Designing a nanobody against the sulfur reduction protein DsrE

This site on DsrE mixes charged and oily chemistry. Its helices carry arginines and a lysine among aromatic rings, and its loops offer glutamates, more rings and exposed backbone. A binder has to cover the nonpolar surface without leaving buried charges unpaired.

Target sequence: MKHLILLNDPPYGTERSFNGLRLAYALAKSDPESEITVFLMADAVLCAKTGQKTPEGFYNIERMLHRVFTVKGRVLMCGSGMDARGLTEAEVIEGASRSTMDKLAEATLAADKMLVF

Starting nanobody sequence: QVQLVESGGGSVQAGGSLRLSCAASGQFSDDFSMGWFRQAPGKEREGVAALWKFDDETYYADSVKGRFTVSLDNAKNTVYLQMNSLKPEDTALYYCAALDGFVPNFFAESNYAYWGQGTQVTVSA

Backbone model:
Amino acid sequence: MKHLILLNDPPYGTERSFNGLRLAYALAKSDPESEITVFLMADAVLCAKTGQKTPEGFYNIERMLHRVFTVKGRVLMCGSGMDARGLTEAEVIEGASRSTMDKLAEATLAADKMLVF
Amino acid sequence: QVQLVESGGGSVQAGGSLRLSCAASGQFSDDFSMGWFRQAPGKEREGVAALWKFDDETYYADSVKGRFTVSLDNAKNTVYLQMNSLKPEDTALYYCAALDGFVPNFFAESNYAYWGQGTQVTVSA
Repeated sequence: MKHLILLNDPPYGTERSFNGLRLAYALAKSDPESEITVFLMADAVLCAKTGQKTPEGFYNIERMLHRVFTVKGRVLMCGSGMDARGLTEAEVIEGASRSTMDKLAEATLAADKMLVF
Repeated sequence: QVQLVESGGGSVQAGGSLRLSCAASGQFSDDFSMGWFRQAPGKEREGVAALWKFDDETYYADSVKGRFTVSLDNAKNTVYLQMNSLKPEDTALYYCAALDGFVPNFFAESNYAYWGQGTQVTVSA
């Protein structure tokens, strides 16, 4: 089953993007046949920025993204959103890919379920 | 209603080891969070180690990283804190805390619903 999870919120200040990644991981754990695609739009592109250091004990969304990779989740990023925020591909965690609205549309048409956070 | 009971505290010389236990009554979901806190005389209580069962994720304060290990024995409903290479600065009353669910800051006391009574750890020079 193909799941598309679209994230819009910044990495911190709300928990929506974290909860979207948590669900992505849980879906893959619950159904090993699942195909997980996470698409980062708007402020959510910052979730993939490397070198995040949160206060002691606070969750780290970069770590949660790595969890998605361990279940072979695909992570795509809105290129225009990256450009608007000055986020370069060199500053993005390995495994996350610059992408486009055309690719989001393609993923949407192919998905069995789409969830927006 | 969950009750937490700590044990394993005591006195040890610097460089020694202790293992604290936190036995929980009742059942936790797969999303439960557990934190270890400590309070030294004259200081505020601080988080030192935590575990989130959802992904077996563990968290450590910088002051204990590499020396302390938190673990879960699911069959015994018990969380452990292994404390190695103990220093006099580790002397404190140690508490376990739990919530049946996710906490965004594992070292924020206000996130936890259930608390143990505390067990004393004393490390002499």

Every structure and every effect on binding described here comes from computation, not from measurement. Residues are numbered sequentially along each chain, without an antibody numbering scheme. Mutations are always in the binder, and each mutant is compared with the baseline, the best design so far.

What do E57Q and F102I do together? In CDR2, E57 forms salt bridges with target R63 and R67. In CDR3, F102 rests against target F18, R22 and Y59.

Result: A large predicted gain makes this mutant the baseline. Q57 hydrogen-bonds to target R63, while I102 lies against target F18, R22 and M64. The pose shifts, with binder D31 and W52 leaving target R22 for R67. The new seating may fit better, but neither mutation can be credited alone.

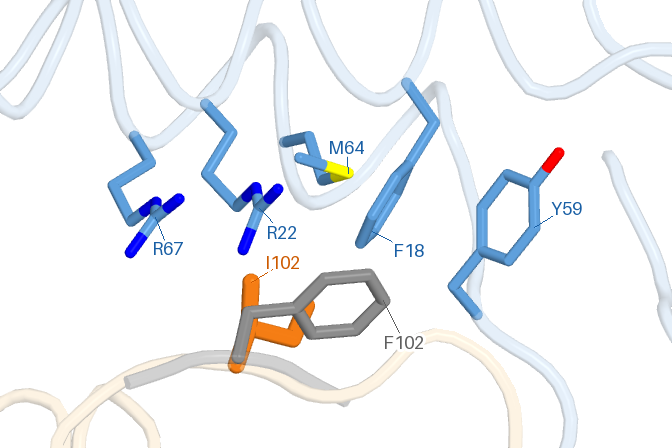
F102I near target F18, R22, Y59 and M64, with the old binder laid onto the new pose, the old side chain gray, the new one orange and target residues blue. The close-ups each come from a single predicted structure, whose polar contacts are dashed; only those that persist from model to model count as bonds in the text.

How does G101D fare? This CDR3 glycine has no lasting contact with the target.

Result: Computed binding goes up, and the mutation is kept. D101 forms a salt bridge with target R22, so the benefit probably comes from bringing an acid to this basic surface.

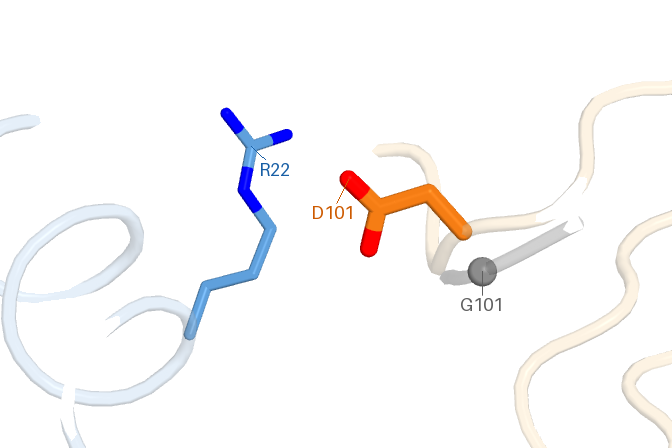
G101D beside target R22.

What about L99D, at another CDR3 position without a persistent target contact?

Result: The mutant is predicted to bind more tightly and becomes the baseline. D99 makes no lasting contact either, so the effect seems indirect. Binder D101 switches from target R22 to R67, and binder D31 gains a hydrogen bond to target Y25 and a salt bridge with K29.

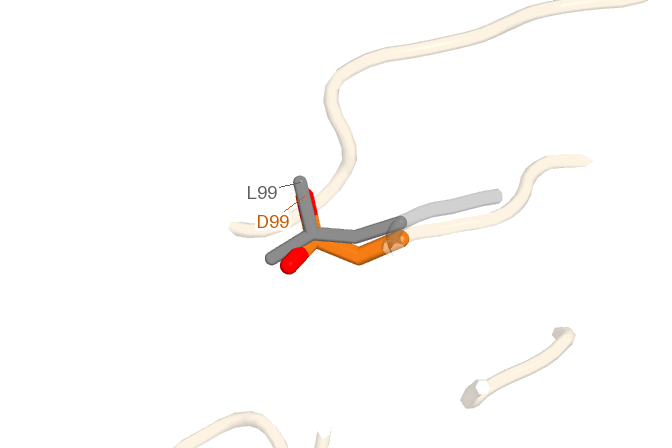
L99D, with no target residue close enough to be drawn.

What follows from combining Y59R, V103W and P104L? Binder Y59, in CDR2, lies against target E56 and G57. In CDR3, V103 grazes target F18 and Y59, while P104 contacts target E15, F18 and Y59, sharing a backbone hydrogen bond with the last.

Result: The calculation strongly disfavors this mutant and finds no reliable pose. The extra bulk in CDR3 may disrupt the fit, but the three effects cannot be separated.

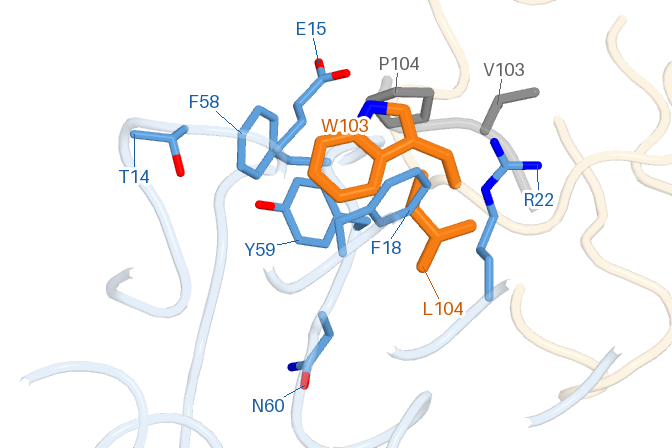
P104L and V103W, laid onto the baseline pose, near target E15, F18 and Y59.

What does F106I change? In CDR3, F106 sits against target G57, and their backbones share a hydrogen bond.

Result: Computed binding goes down. I106 keeps both interactions, so the local contacts do not explain the loss. Farther away, binder D31 loses its polar links to target Y25 and K29, and binder W52 moves off R67.

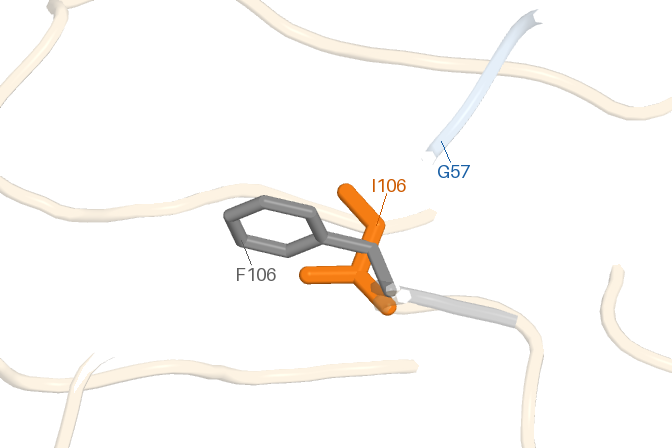
F106I beside target G57.

How does F54L compare? This CDR2 ring touches target Y25 and R67.

Result: The mutant is predicted to bind more weakly. L54 still touches R67 but no longer Y25, suggesting that leucine is too small to span them.

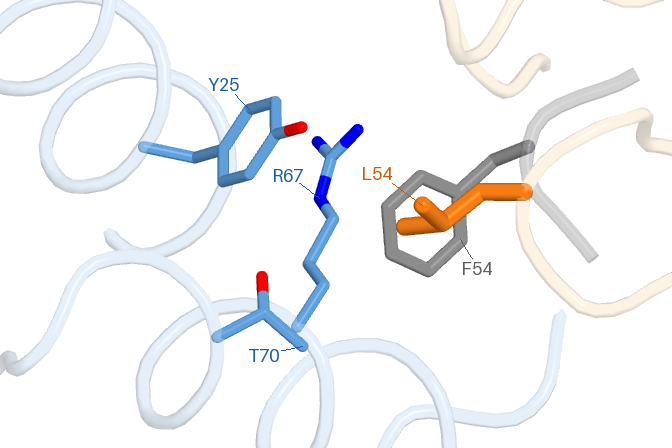
F54L near target Y25, R67 and T70.

What happens with D101Y, which replaces an acid paired with target R67?

Result: This is a predicted loss. Y101 contacts target A26, but the salt bridge is gone, as are the polar links from binder D31 to target Y25 and K29. The added nonpolar contact apparently does not make up for them.

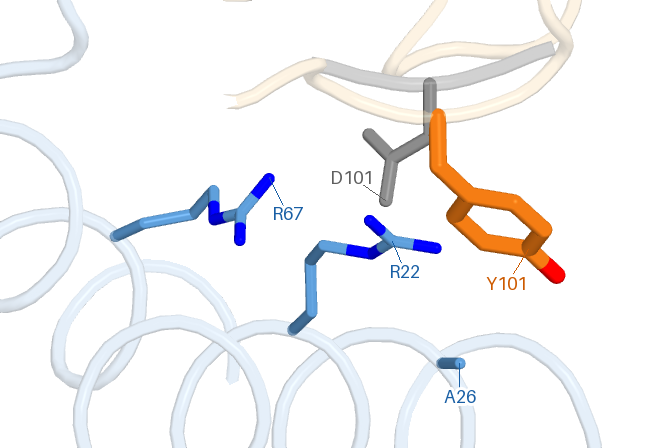
D101Y near target R22, A26 and R67.

What do D101N and N105L do as a pair? D101 bridges to target R67, while N105, also in CDR3, brushes target G57 and F58.

Result: Computed binding falls sharply, and no dependable pose emerges. Asparagine has roughly the shape of aspartate without its charge, which may matter, but N105L could also be responsible.

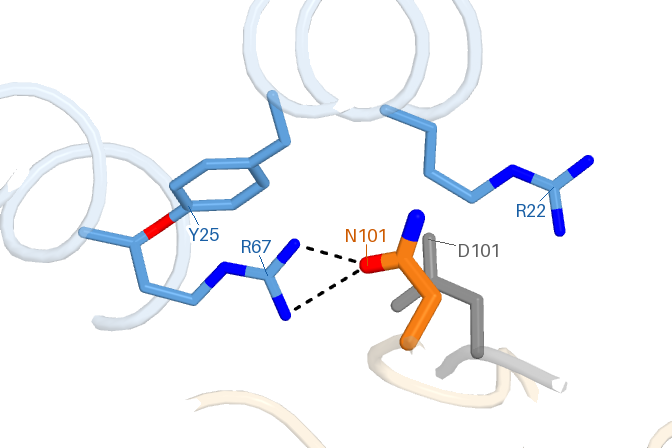
D101N near target R22, Y25 and R67.

How do W52L, F54Y and V103H work out? In CDR2, W52 leans on target R67, and F54 on Y25 and R67. V103 only skims target F18 and Y59.

Result: The mutant is predicted to bind much worse. L52 has no lasting contact, Y54 keeps only R67, and H103 stays marginal. Binder D31 also lets go of target Y25 and K29. Reduced packing by CDR2 is a plausible cause, though no mutation is isolated.

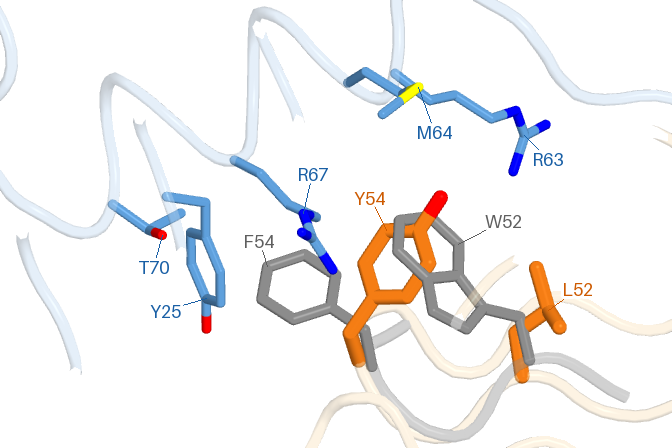
F54Y and W52L near target Y25, R63, M64 and R67.

What is the effect of P104Y? The proline nestles against target E15, F18 and Y59, with a backbone hydrogen bond to Y59.

Result: The calculation disfavors it. Y104 keeps these contacts and adds target F58, so lost contacts are not the explanation. Proline's rigidity may help hold CDR3 in shape.

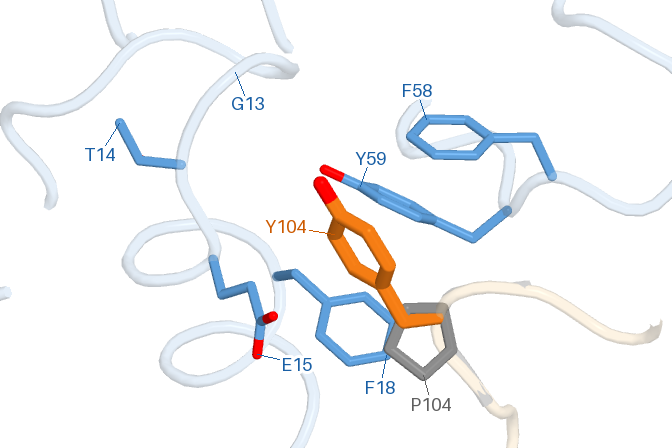
P104Y near target E15, F18, F58 and Y59.

What does D55E do? This CDR2 aspartate forms a salt bridge with target R63.

Result: Predicted binding is about the same, and the baseline stays. E55 has no lasting contact, while binder D30 pairs with target K29 and binder F54 reaches T70. Either the lost bridge contributes little or these contacts offset it.

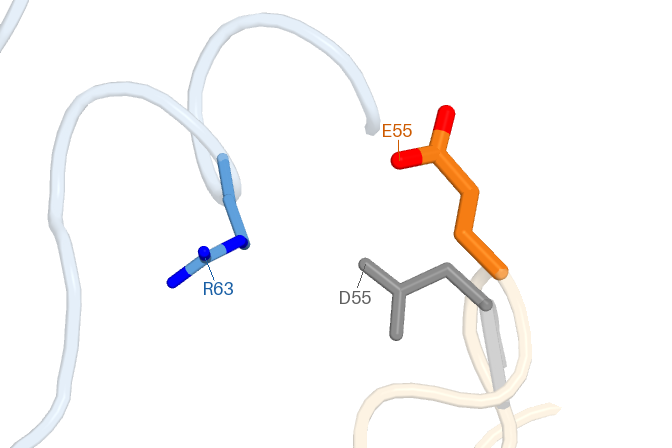
D55E beside target R63.

And P104F, at the proline that touches target E15, F18 and Y59?

Result: The mutant is predicted to bind worse. Like tyrosine, F104 keeps the contacts and backbone hydrogen bond and adds target F58. The two rings fare alike, which suggests that the loss of proline matters more than the hydroxyl.

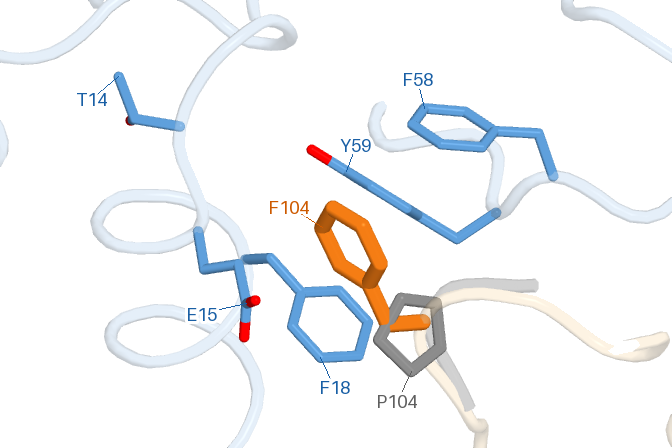
P104F near target E15, F18, F58 and Y59.

What comes of F54I, F106I and F107D together? F54 touches target Y25 and R67, F106 meets G57, and its CDR3 neighbor F107 covers target E56 and G57.

Result: The predicted loss is large, with no trustworthy pose. F106I is already disfavored alone, I54 may be too small, and D107 could repel target E56. How much each contributes is unknown.

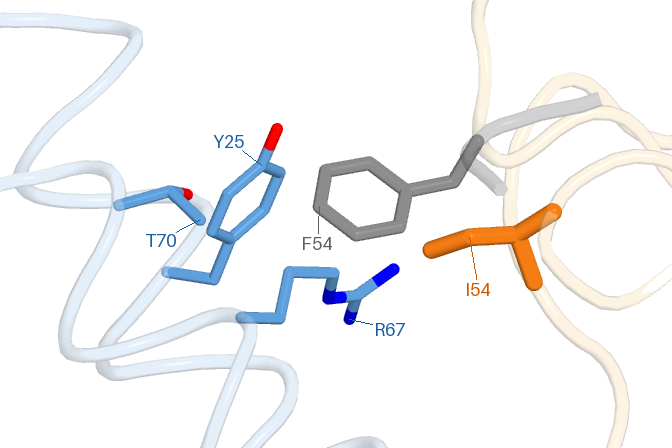
F54I near target Y25, R67 and T70.

How does D101V fare in place of the acid that bridges to target R67?

Result: Computed binding drops. V101 only grazes target R22, and binder D31 again loses its polar links to target Y25 and K29. A small neutral residue is disfavored just as a large one is, pointing to a role for the charge.

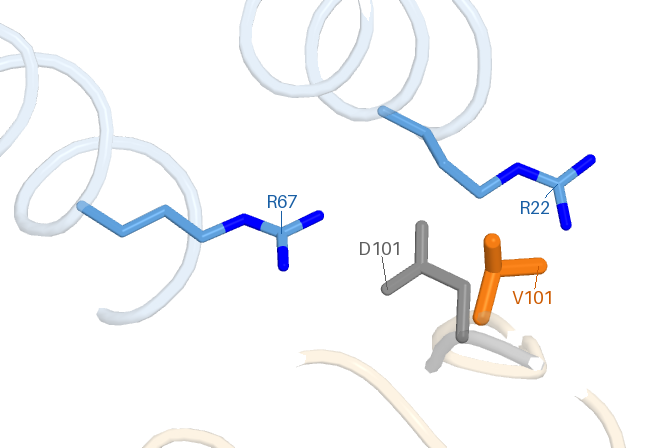
D101V near target R22 and R67.

What do D30Q, D55W and Q57D do in combination? D30, in CDR1, brushes target K29. D55 forms a salt bridge with target R63, and Q57 hydrogen-bonds to the same arginine.

Result: The mutant is predicted to bind better and becomes the baseline. W55 lies across target R63, H66, R67 and T70 and hydrogen-bonds to the R63 backbone. D57 takes over the salt bridge with R63, while Q30 stays peripheral. Covering more of the helix while keeping a charge pair may explain the gain, though the mutations are only assessed together.

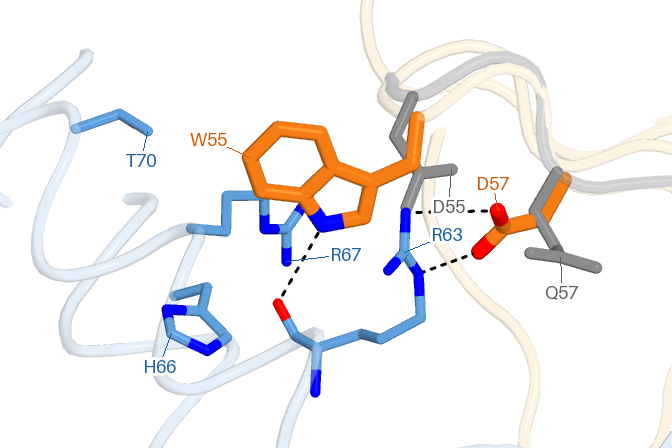
D55W and Q57D near target R63, H66, R67 and T70.

This last mutant is the best design overall and is predicted, with a confidently modelled interface, to bind much more tightly than the start. It carries D30Q, D55W, E57D, L99D, G101D and F102I.

Final nanobody sequence: QVQLVESGGGSVQAGGSLRLSCAASGQFSQDFSMGWFRQAPGKEREGVAALWKFWDDTYYADSVKGRFTVSLDNAKNTVYLQMNSLKPEDTALYYCAADDDIVPNFFAESNYAYWGQGTQVTVSA

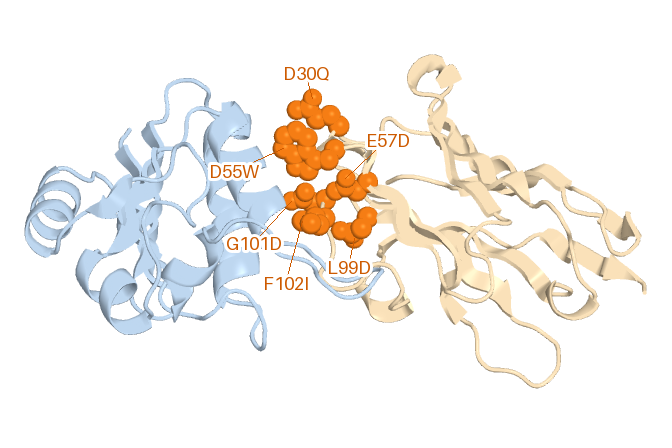
The final complex, with the target pale blue, the binder pale orange and side chains that differ from the start as orange spheres.

What does this target want from a binder? The predictions favor acids facing its basic helices: binder D31 at target K29 and R67, D57 at R63, and D101 at R67. They also favor aspartate over leucine at binder position 99, despite no lasting contact there. Beside the acids, binder W52, F54 and W55 lay aromatic rings around target R67, and binder I102 supplies a nonpolar side chain for target F18, R22 and M64.

At the target's loops, the favored design uses binder P104 and F106 for backbone hydrogen bonds to target Y59 and G57, with binder Y59 and F107 covering target E56 and G57. The predictions argue against neutral residues at binder position 101, aromatic replacements for P104, and aliphatic replacements for F54 or F106.